# A minibinder against a NifU-like domain-containing protein

The target was a NifU-like domain-containing protein from Streptosporangiaceae.

Target sequence: MSERLHRIEALLEEADAATIELVTELLDLYGEGLERVMATVDEEQAARLAADELVGSLLLLHDLHPLDRDARLQAVLAGGSAELLAVEEGRVRLRMRPAGCGTAAAAAALRRAVLDAVPEVDEVEVEVGDATLIPVESLTVRRAAAP

Starting binder: SEELEALKARLENLEIVKQILKILRRILAAAISIFEEIIEENPGEENVEENIEALRILRKKYKITMRQIERIDEKIEEVEEEIEELEEEERRRR

Folding the sequences together gives this model.
Amino acid sequence: MSERLHRIEALLEEADAATIELVTELLDLYGEGLERVMATVDEEQAARLAADELVGSLLLLHDLHPLDRDARLQAVLAGGSAELLAVEEGRVRLRMRPAGCGTAAAAAALRRAVLDAVPEVDEVEVEVGDATLIPVESLTVRRAAAP
Amino acid sequence: SEELEALKARLENLEIVKQILKILRRILAAAISIFEEIIEENPGEENVEENIEALRILRKKYKITMRQIERIDEKIEEVEEEIEELEEEERRRR
């Protein structure tokens, strides 16, 4: 594997525009092949494929991940560390509870987790607030108010 | 140890994935540059909207790949720290 990758890098250093166009077309062609694979597998198989570091990355690259953007975002938030406030124009807004002196690190970790799972968004904003993420008894849910 | 060997195998796999993603990023960057030049040189062409859409898709893929590389780098750092901690622990137990 490593020898092949080094050869590819060397070839790319000298590639002209026609060669780059060919490589791009081949990437798209193999993306179509991957699409047919995903259409064949069931949900458990799709989830196992998406969990592989390389395969999952390729699925995201070709817009073939079994979970759409919103589902991937909800999966990150299922741990209960933050509440989704809004998703608008490529921006994700979240609220997390304070973590004491570790609040900044927790916010950075949350931001990274969201960008890892949903790399197509442009920006992630994390607000720190006292509103609890868990009060089931409070059925009045207000998203952070847009003015 | 068996745990240490598993961590080292995971690190090797992450490095391979990272190298592959960097190759993809480089291909996407070159393709972006090509389409930017085509659009700049032919703004009134009949197919300019197709080229603009292709460029949009390439830029989205580039952004995704960049962030995937950042994620892999963070995982590599975490695994390297785990390896160092386990190696230190095993030295103390001898």

All structures and binding effects described here were predicted from modelled interfaces, and none was measured.

## E74→A

The predicted call on E74→A was enhanced binding, and the variant became the current lead. In the binder's second helix, E74 had formed a salt bridge with target R112, but it also lay near the like-charged target D116. Alanine only grazed R112, while binder Q68 gained a hydrogen bond to the D116 backbone and binder R71 gained one to target S57. Relief of charge repulsion may have outweighed the lost salt bridge.

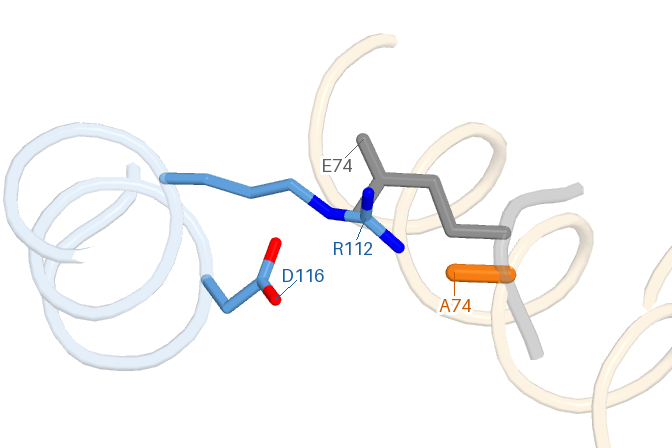
E74→A beside target R112 and D116, with the old side chain in gray, the new one in orange and target residues in blue. The close-ups each come from a single predicted structure, whose polar contacts are dashed; some don't hold up in repeat predictions, and the text doesn't count them.

## R67→I

R67→I probably left the binder holding the target less tightly, and it was dropped. From the second helix, R67 had lain against target L115 and P119 and hydrogen-bonded to the backbone of loop residues P119, V121 and D122. Isoleucine kept the packing, but its side chain could donate no hydrogen bonds. Binder K63 also lost its hold on target E120. Nonpolar contact alone seemed insufficient beside this loop.

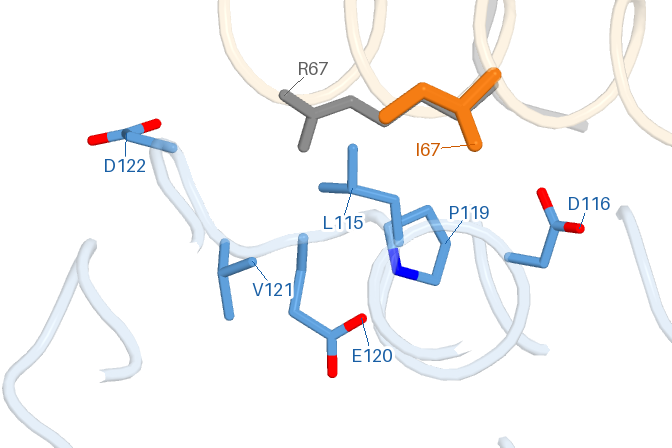
R67→I with target L115, P119, V121 and D122.

## V17→K + L21→S + I34→L

With V17→K + L21→S + I34→L, the predicted interaction was severely undermined, and the current lead stood. These swaps all lay in the first helix, where V17 had touched target E53 and L54, L21 had brushed target S57, and I34 had met target A17 and I20. The variant could not be placed reliably, so its contacts were unknown. Charged or polar groups at 17 and 21 may have disrupted nonpolar packing, but the swaps were not separated here.

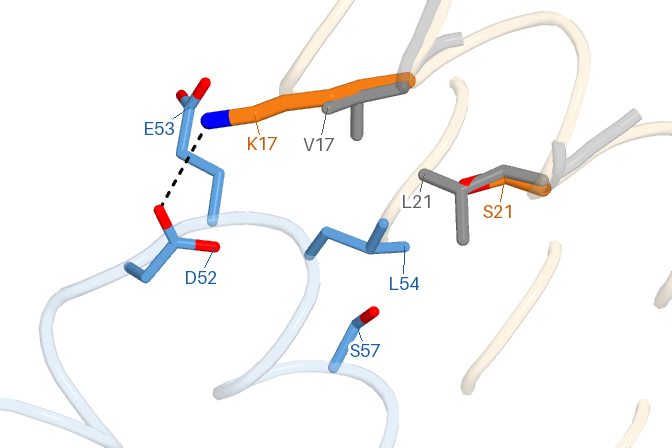
V17→K and L21→S near target E53, L54 and S57.

## R67→E

R67→E amounted to a large downgrade in predicted binding and was discarded. No trustworthy bound arrangement emerged, leaving the explanation to general chemistry. Glutamate could not replace arginine as a donor to backbone carbonyls, and it would have brought negative charge toward a target loop already carrying E120 and D122.

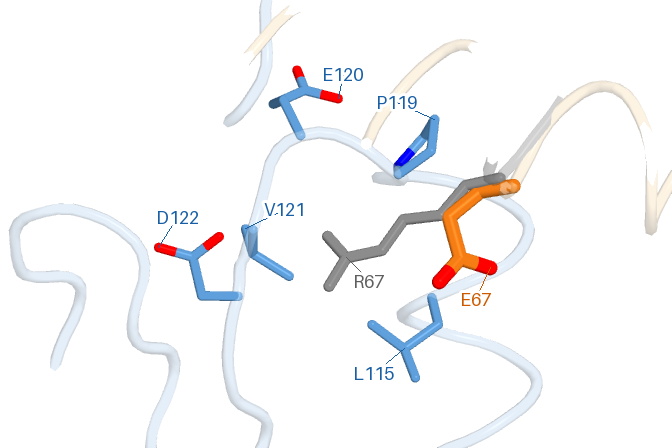
R67→E beside the target loop from P119 to D122.

## L28→Y + F35→Y + T65→L

L28→Y + F35→Y + T65→L made predicted binding stronger, and all were carried forward in the current lead. The original residues had made little or no target contact. In the first helix, Y28 now rested on target L27 and L61, while Y35 only skimmed target E21. From the second helix, L65 also reached target L61, and binder L24 and I27 picked up contact with target L27. Fuller coverage of these target leucines was a plausible explanation, although no single swap could be credited.

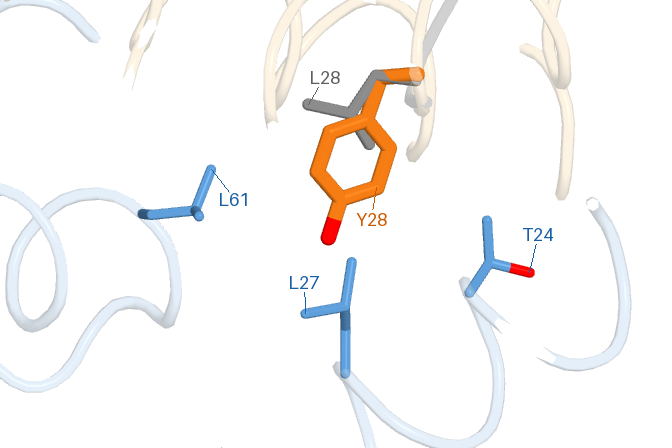
L28→Y with target T24, L27 and L61.

## K75→R

For K75→R, the prediction was essentially unchanged binding, so lysine stayed. K75, in the second helix, had packed against target E53 and formed a salt bridge with it. Arginine preserved the charge but hardly reached E53. That bridge appeared dispensable, perhaps because binder R71 also paired with the same glutamate.

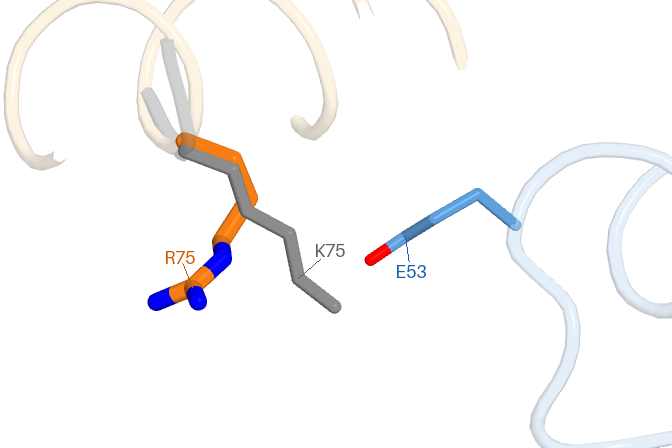
K75→R next to target E53.

## I23→L + L24→Y + R71→L

I23→L + L24→Y + R71→L probably loosened the binder's grip, and the set was not kept. In the first helix, L23 retained target I8 but lost L5 and E9, while Y24 extended from target L27 to L58 and L61. In the second helix, L71 touched target L115 and D116 but gave up arginine's salt bridge to E53 and hydrogen bond to S57. The added nonpolar contact may not have repaid those polar losses, though the tyrosine could also have been a poor fit.

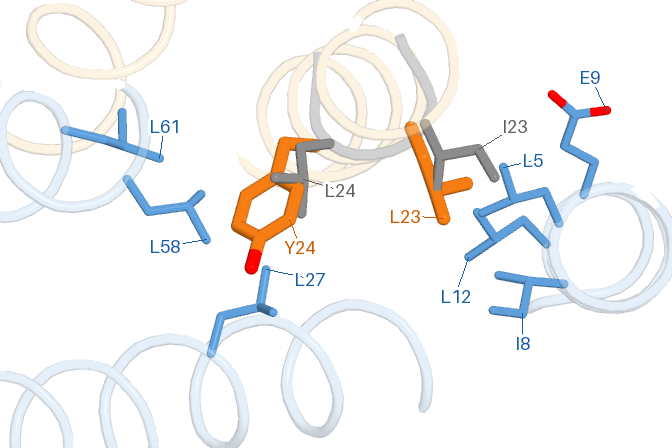
I23→L and L24→Y among target L5, I8, L27, L58 and L61.

## I23→L

With I23→L alone, the modelled interaction was largely undisturbed, and the current lead was retained. Isoleucine had contacted target L5, I8 and E9, whereas leucine settled against I8 and L12. This mostly nonpolar face of a target helix seemed to accept either shape. The preceding variant's loss therefore more likely involved position 24, position 71 or the combination.

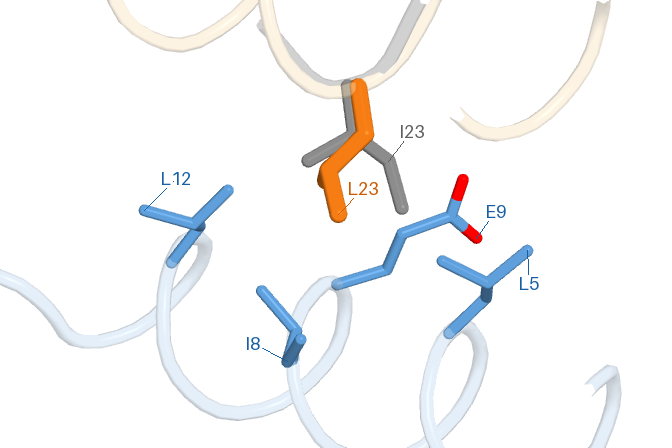
I23→L with target L5, I8, E9 and L12.

## I27→L + I64→A + I72→V

I27→L + I64→A + I72→V represented a steep downgrade in computed binding and was set aside. In the first helix, the new leucine added target I20 and T24 to the existing contacts with L12, V23 and L27. Both second-helix swaps shortened side chains: A64 kept target P119 but lost L60, L61 and E120, and V72 withdrew from target E53. A gap at position 64 was a likely contributor, since isoleucine had spanned a target helix and the nearby loop, but the combined swaps left this uncertain.

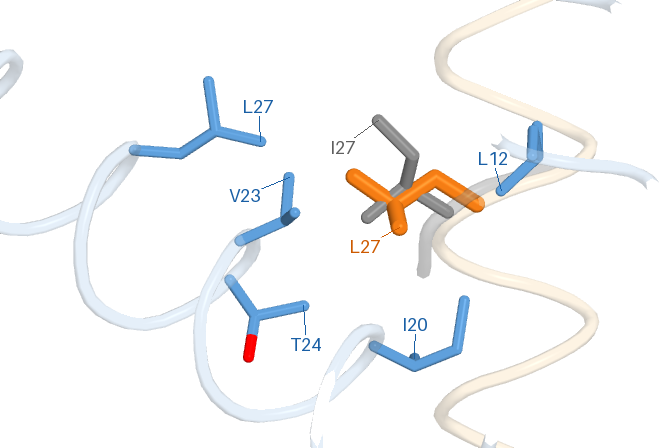
I27→L among target L12, I20, V23, T24 and L27.

## R26→W + A31→G + E70→A

R26→W + A31→G + E70→A made predicted binding little different, and none was adopted. In the first helix, W26 exchanged arginine's salt bridge to target E13 for packing along target E9, L12 and E13. Position 31 stayed marginal near target I20, and second-helix position 70 lost a faint contact with target R112. Aromatic packing may have compensated for the ion pair, although opposing effects among the swaps could not be excluded.

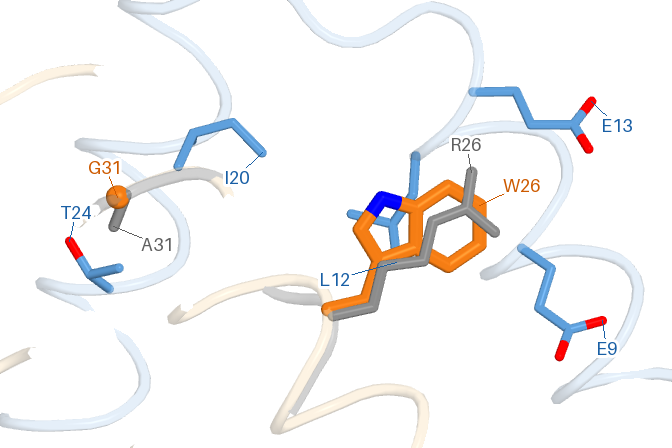
R26→W and A31→G near target E9, L12, E13, I20 and T24.

## R67→D

The computed verdict on R67→D was reduced binding, so arginine remained. Aspartate made no lasting target contact, forfeiting both the packing on L115 and P119 and the hydrogen bonds to the loop backbone. Binder K63 again let go of target E120. As with isoleucine and glutamate, the lack of a long hydrogen-bond donor was a likely cause. The contacts did not explain why aspartate fared less badly than glutamate.

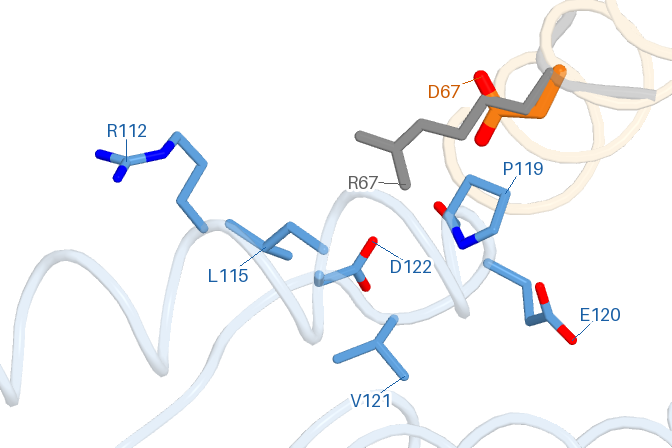
R67→D with target L115, P119, V121 and D122.

## I34→L

I34→L probably left the binder attached about as tightly as before, and it was not carried forward. The first-helix side chain kept target A17 and traded target I20 for E21, suggesting some freedom of shape at this site. Although tested on a later lead, this result pointed toward V17→K, L21→S or both as the source of the earlier large loss.

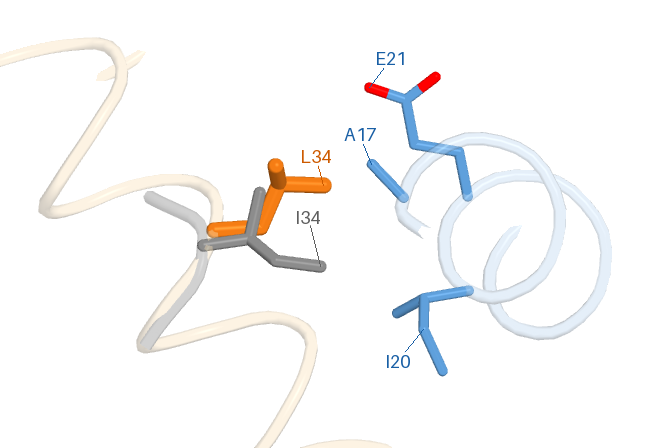
I34→L beside target A17, I20 and E21.

## I20→F + Q68→W + I72→Y

Owing to I20→F + Q68→W + I72→Y, the modelled interaction was greatly weakened, and the current lead stood. First-helix F20 added target L58 to L5 and L54, and second-helix Y72 gained a hydrogen bond to target E53. W68 kept target S57 and L60 but lost glutamine's contact with P119 and hydrogen bond to the D116 backbone. Binder L14, L21 and R26 also lost interactions. The bulky rings may together have shifted the helices, but the contacts did not readily account for so large a decline.

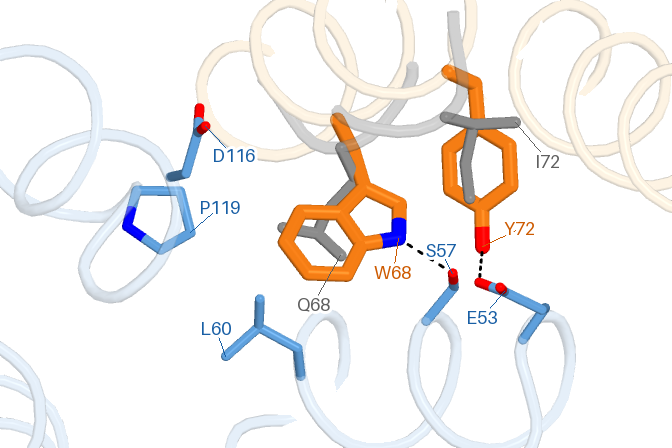
Q68→W and I72→Y with target E53, S57, L60, D116 and P119.

## I64→L

I64→L counted as a downgrade in predicted binding, and isoleucine was kept. Leucine still touched target P119 and E120 but no longer met L60 and L61. Along the same binder helix, R67, Q68 and R71 lost hydrogen bonds to target P119, D116 and S57, respectively. Because these side chains are isomers, shape was the likely cause. Isoleucine, branched closer to the backbone, reached target leucines that both leucine and alanine missed.

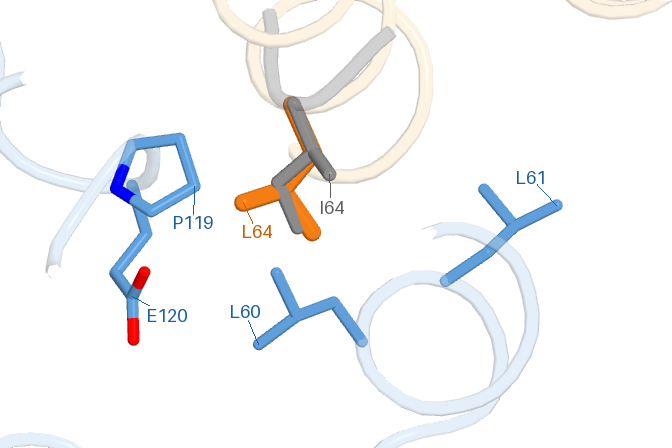
I64→L between target L60, L61, P119 and E120.

## L21→M + R67→N + R71→W

L21→M + R67→N + R71→W made computed binding weaker, and the variant was dropped. M21 preserved the first helix's contact with target S57. N67 still hydrogen-bonded to the backbone of target P119 and V121, but lost D122 and L115. W71 lay against target D116 without arginine's bonds to E53 and S57. The loss was consistent with a need for long, positively charged donors on this acidic surface, though it could not be assigned to either arginine.

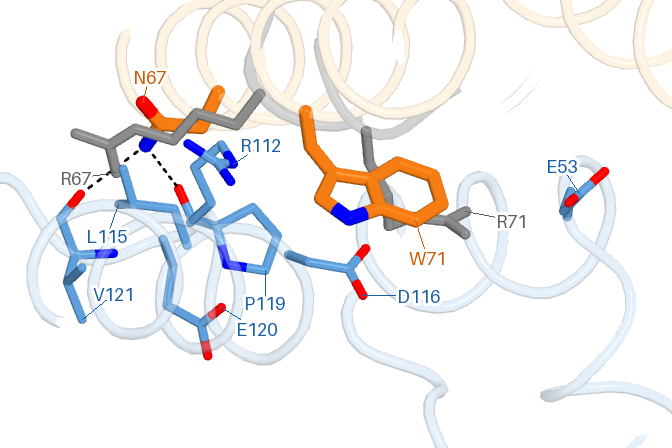
R67→N and R71→W with target E53, L115, D116, P119 and V121.

## L14→I

L14→I was predicted to do little to binding, so the current lead was unchanged. In the first helix, leucine had leaned on target E53, whereas isoleucine made no consistent contact. A nonpolar touch on a charged residue apparently contributed little here.

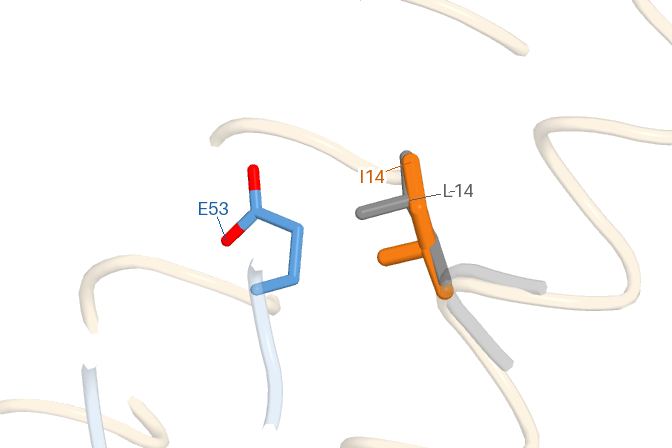
L14→I near target E53.

## K63→Y

K63→Y probably left the binder less firmly bound, and it was not retained. From the second helix, lysine had packed against target E120, hydrogen-bonded to its backbone and formed a salt bridge with target D122. Tyrosine merely grazed target P119, and binder R67 and Q68 lost hydrogen bonds to the backbones of P119 and D116. A flexible, positive side chain seemed better suited to this acidic loop than a neutral ring.

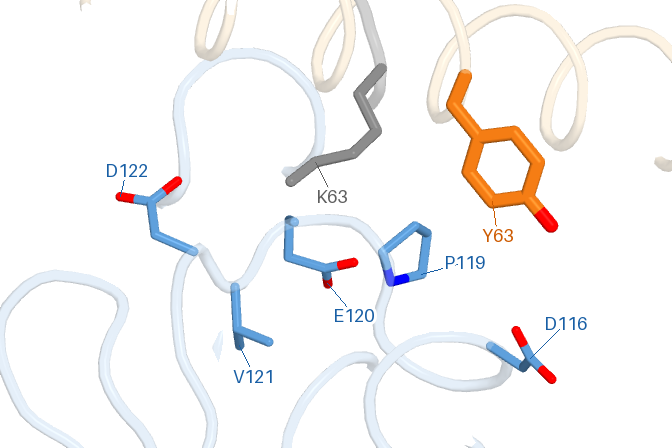
K63→Y with target D116, P119, E120 and D122.

## The final design

The best design overall carried L28→Y + F35→Y + T65→L + E74→A. It had a confidently modelled interface and was predicted to bind better than the starting binder.

Final binder: SEELEALKARLENLEIVKQILKILRRIYAAAISIYEEIIEENPGEENVEENIEALRILRKKYKILMRQIERIDAKIEEVEEEIEELEEEERRRR

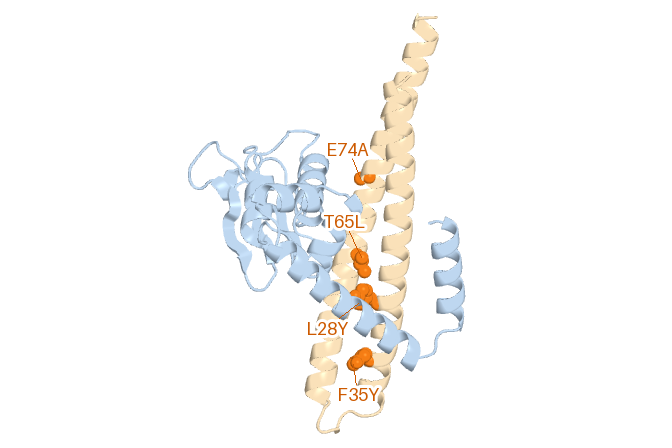
The whole final complex, with the target in pale blue, the binder in pale orange and side chains that differ from the start as orange spheres.

## What the target wanted from a binder

The predictions favored positively charged hydrogen-bond donors facing the target's acidic loop, with binder K63 and R67 supported most directly. Binder Q68 and R71 extended this polar network to target E53, S57 and D116, although they were replaced only in combinations. Beside target D116, alanine at binder position 74 was preferred to glutamate.

The predictions also favored well-fitted nonpolar packing. Binder I64 linked target L60 and L61 to the loop, and even leucine was an inferior substitute. Y28 and L65, introduced together with Y35, added coverage around target L27 and L61, while binder V17, I20, I23 and I27 supplied much of the first helix's packing. Positions 14, 23, 34 and 75 tolerated conservative swaps.

The changes to avoid, by these predictions, were an acidic or purely nonpolar residue at binder position 67, tyrosine at 63 and leucine at 64. Combined swaps also argued, less certainly, against polar residues at 17 and 21, smaller side chains at 64 and 72, and bulky rings at 20, 68 and 72 together.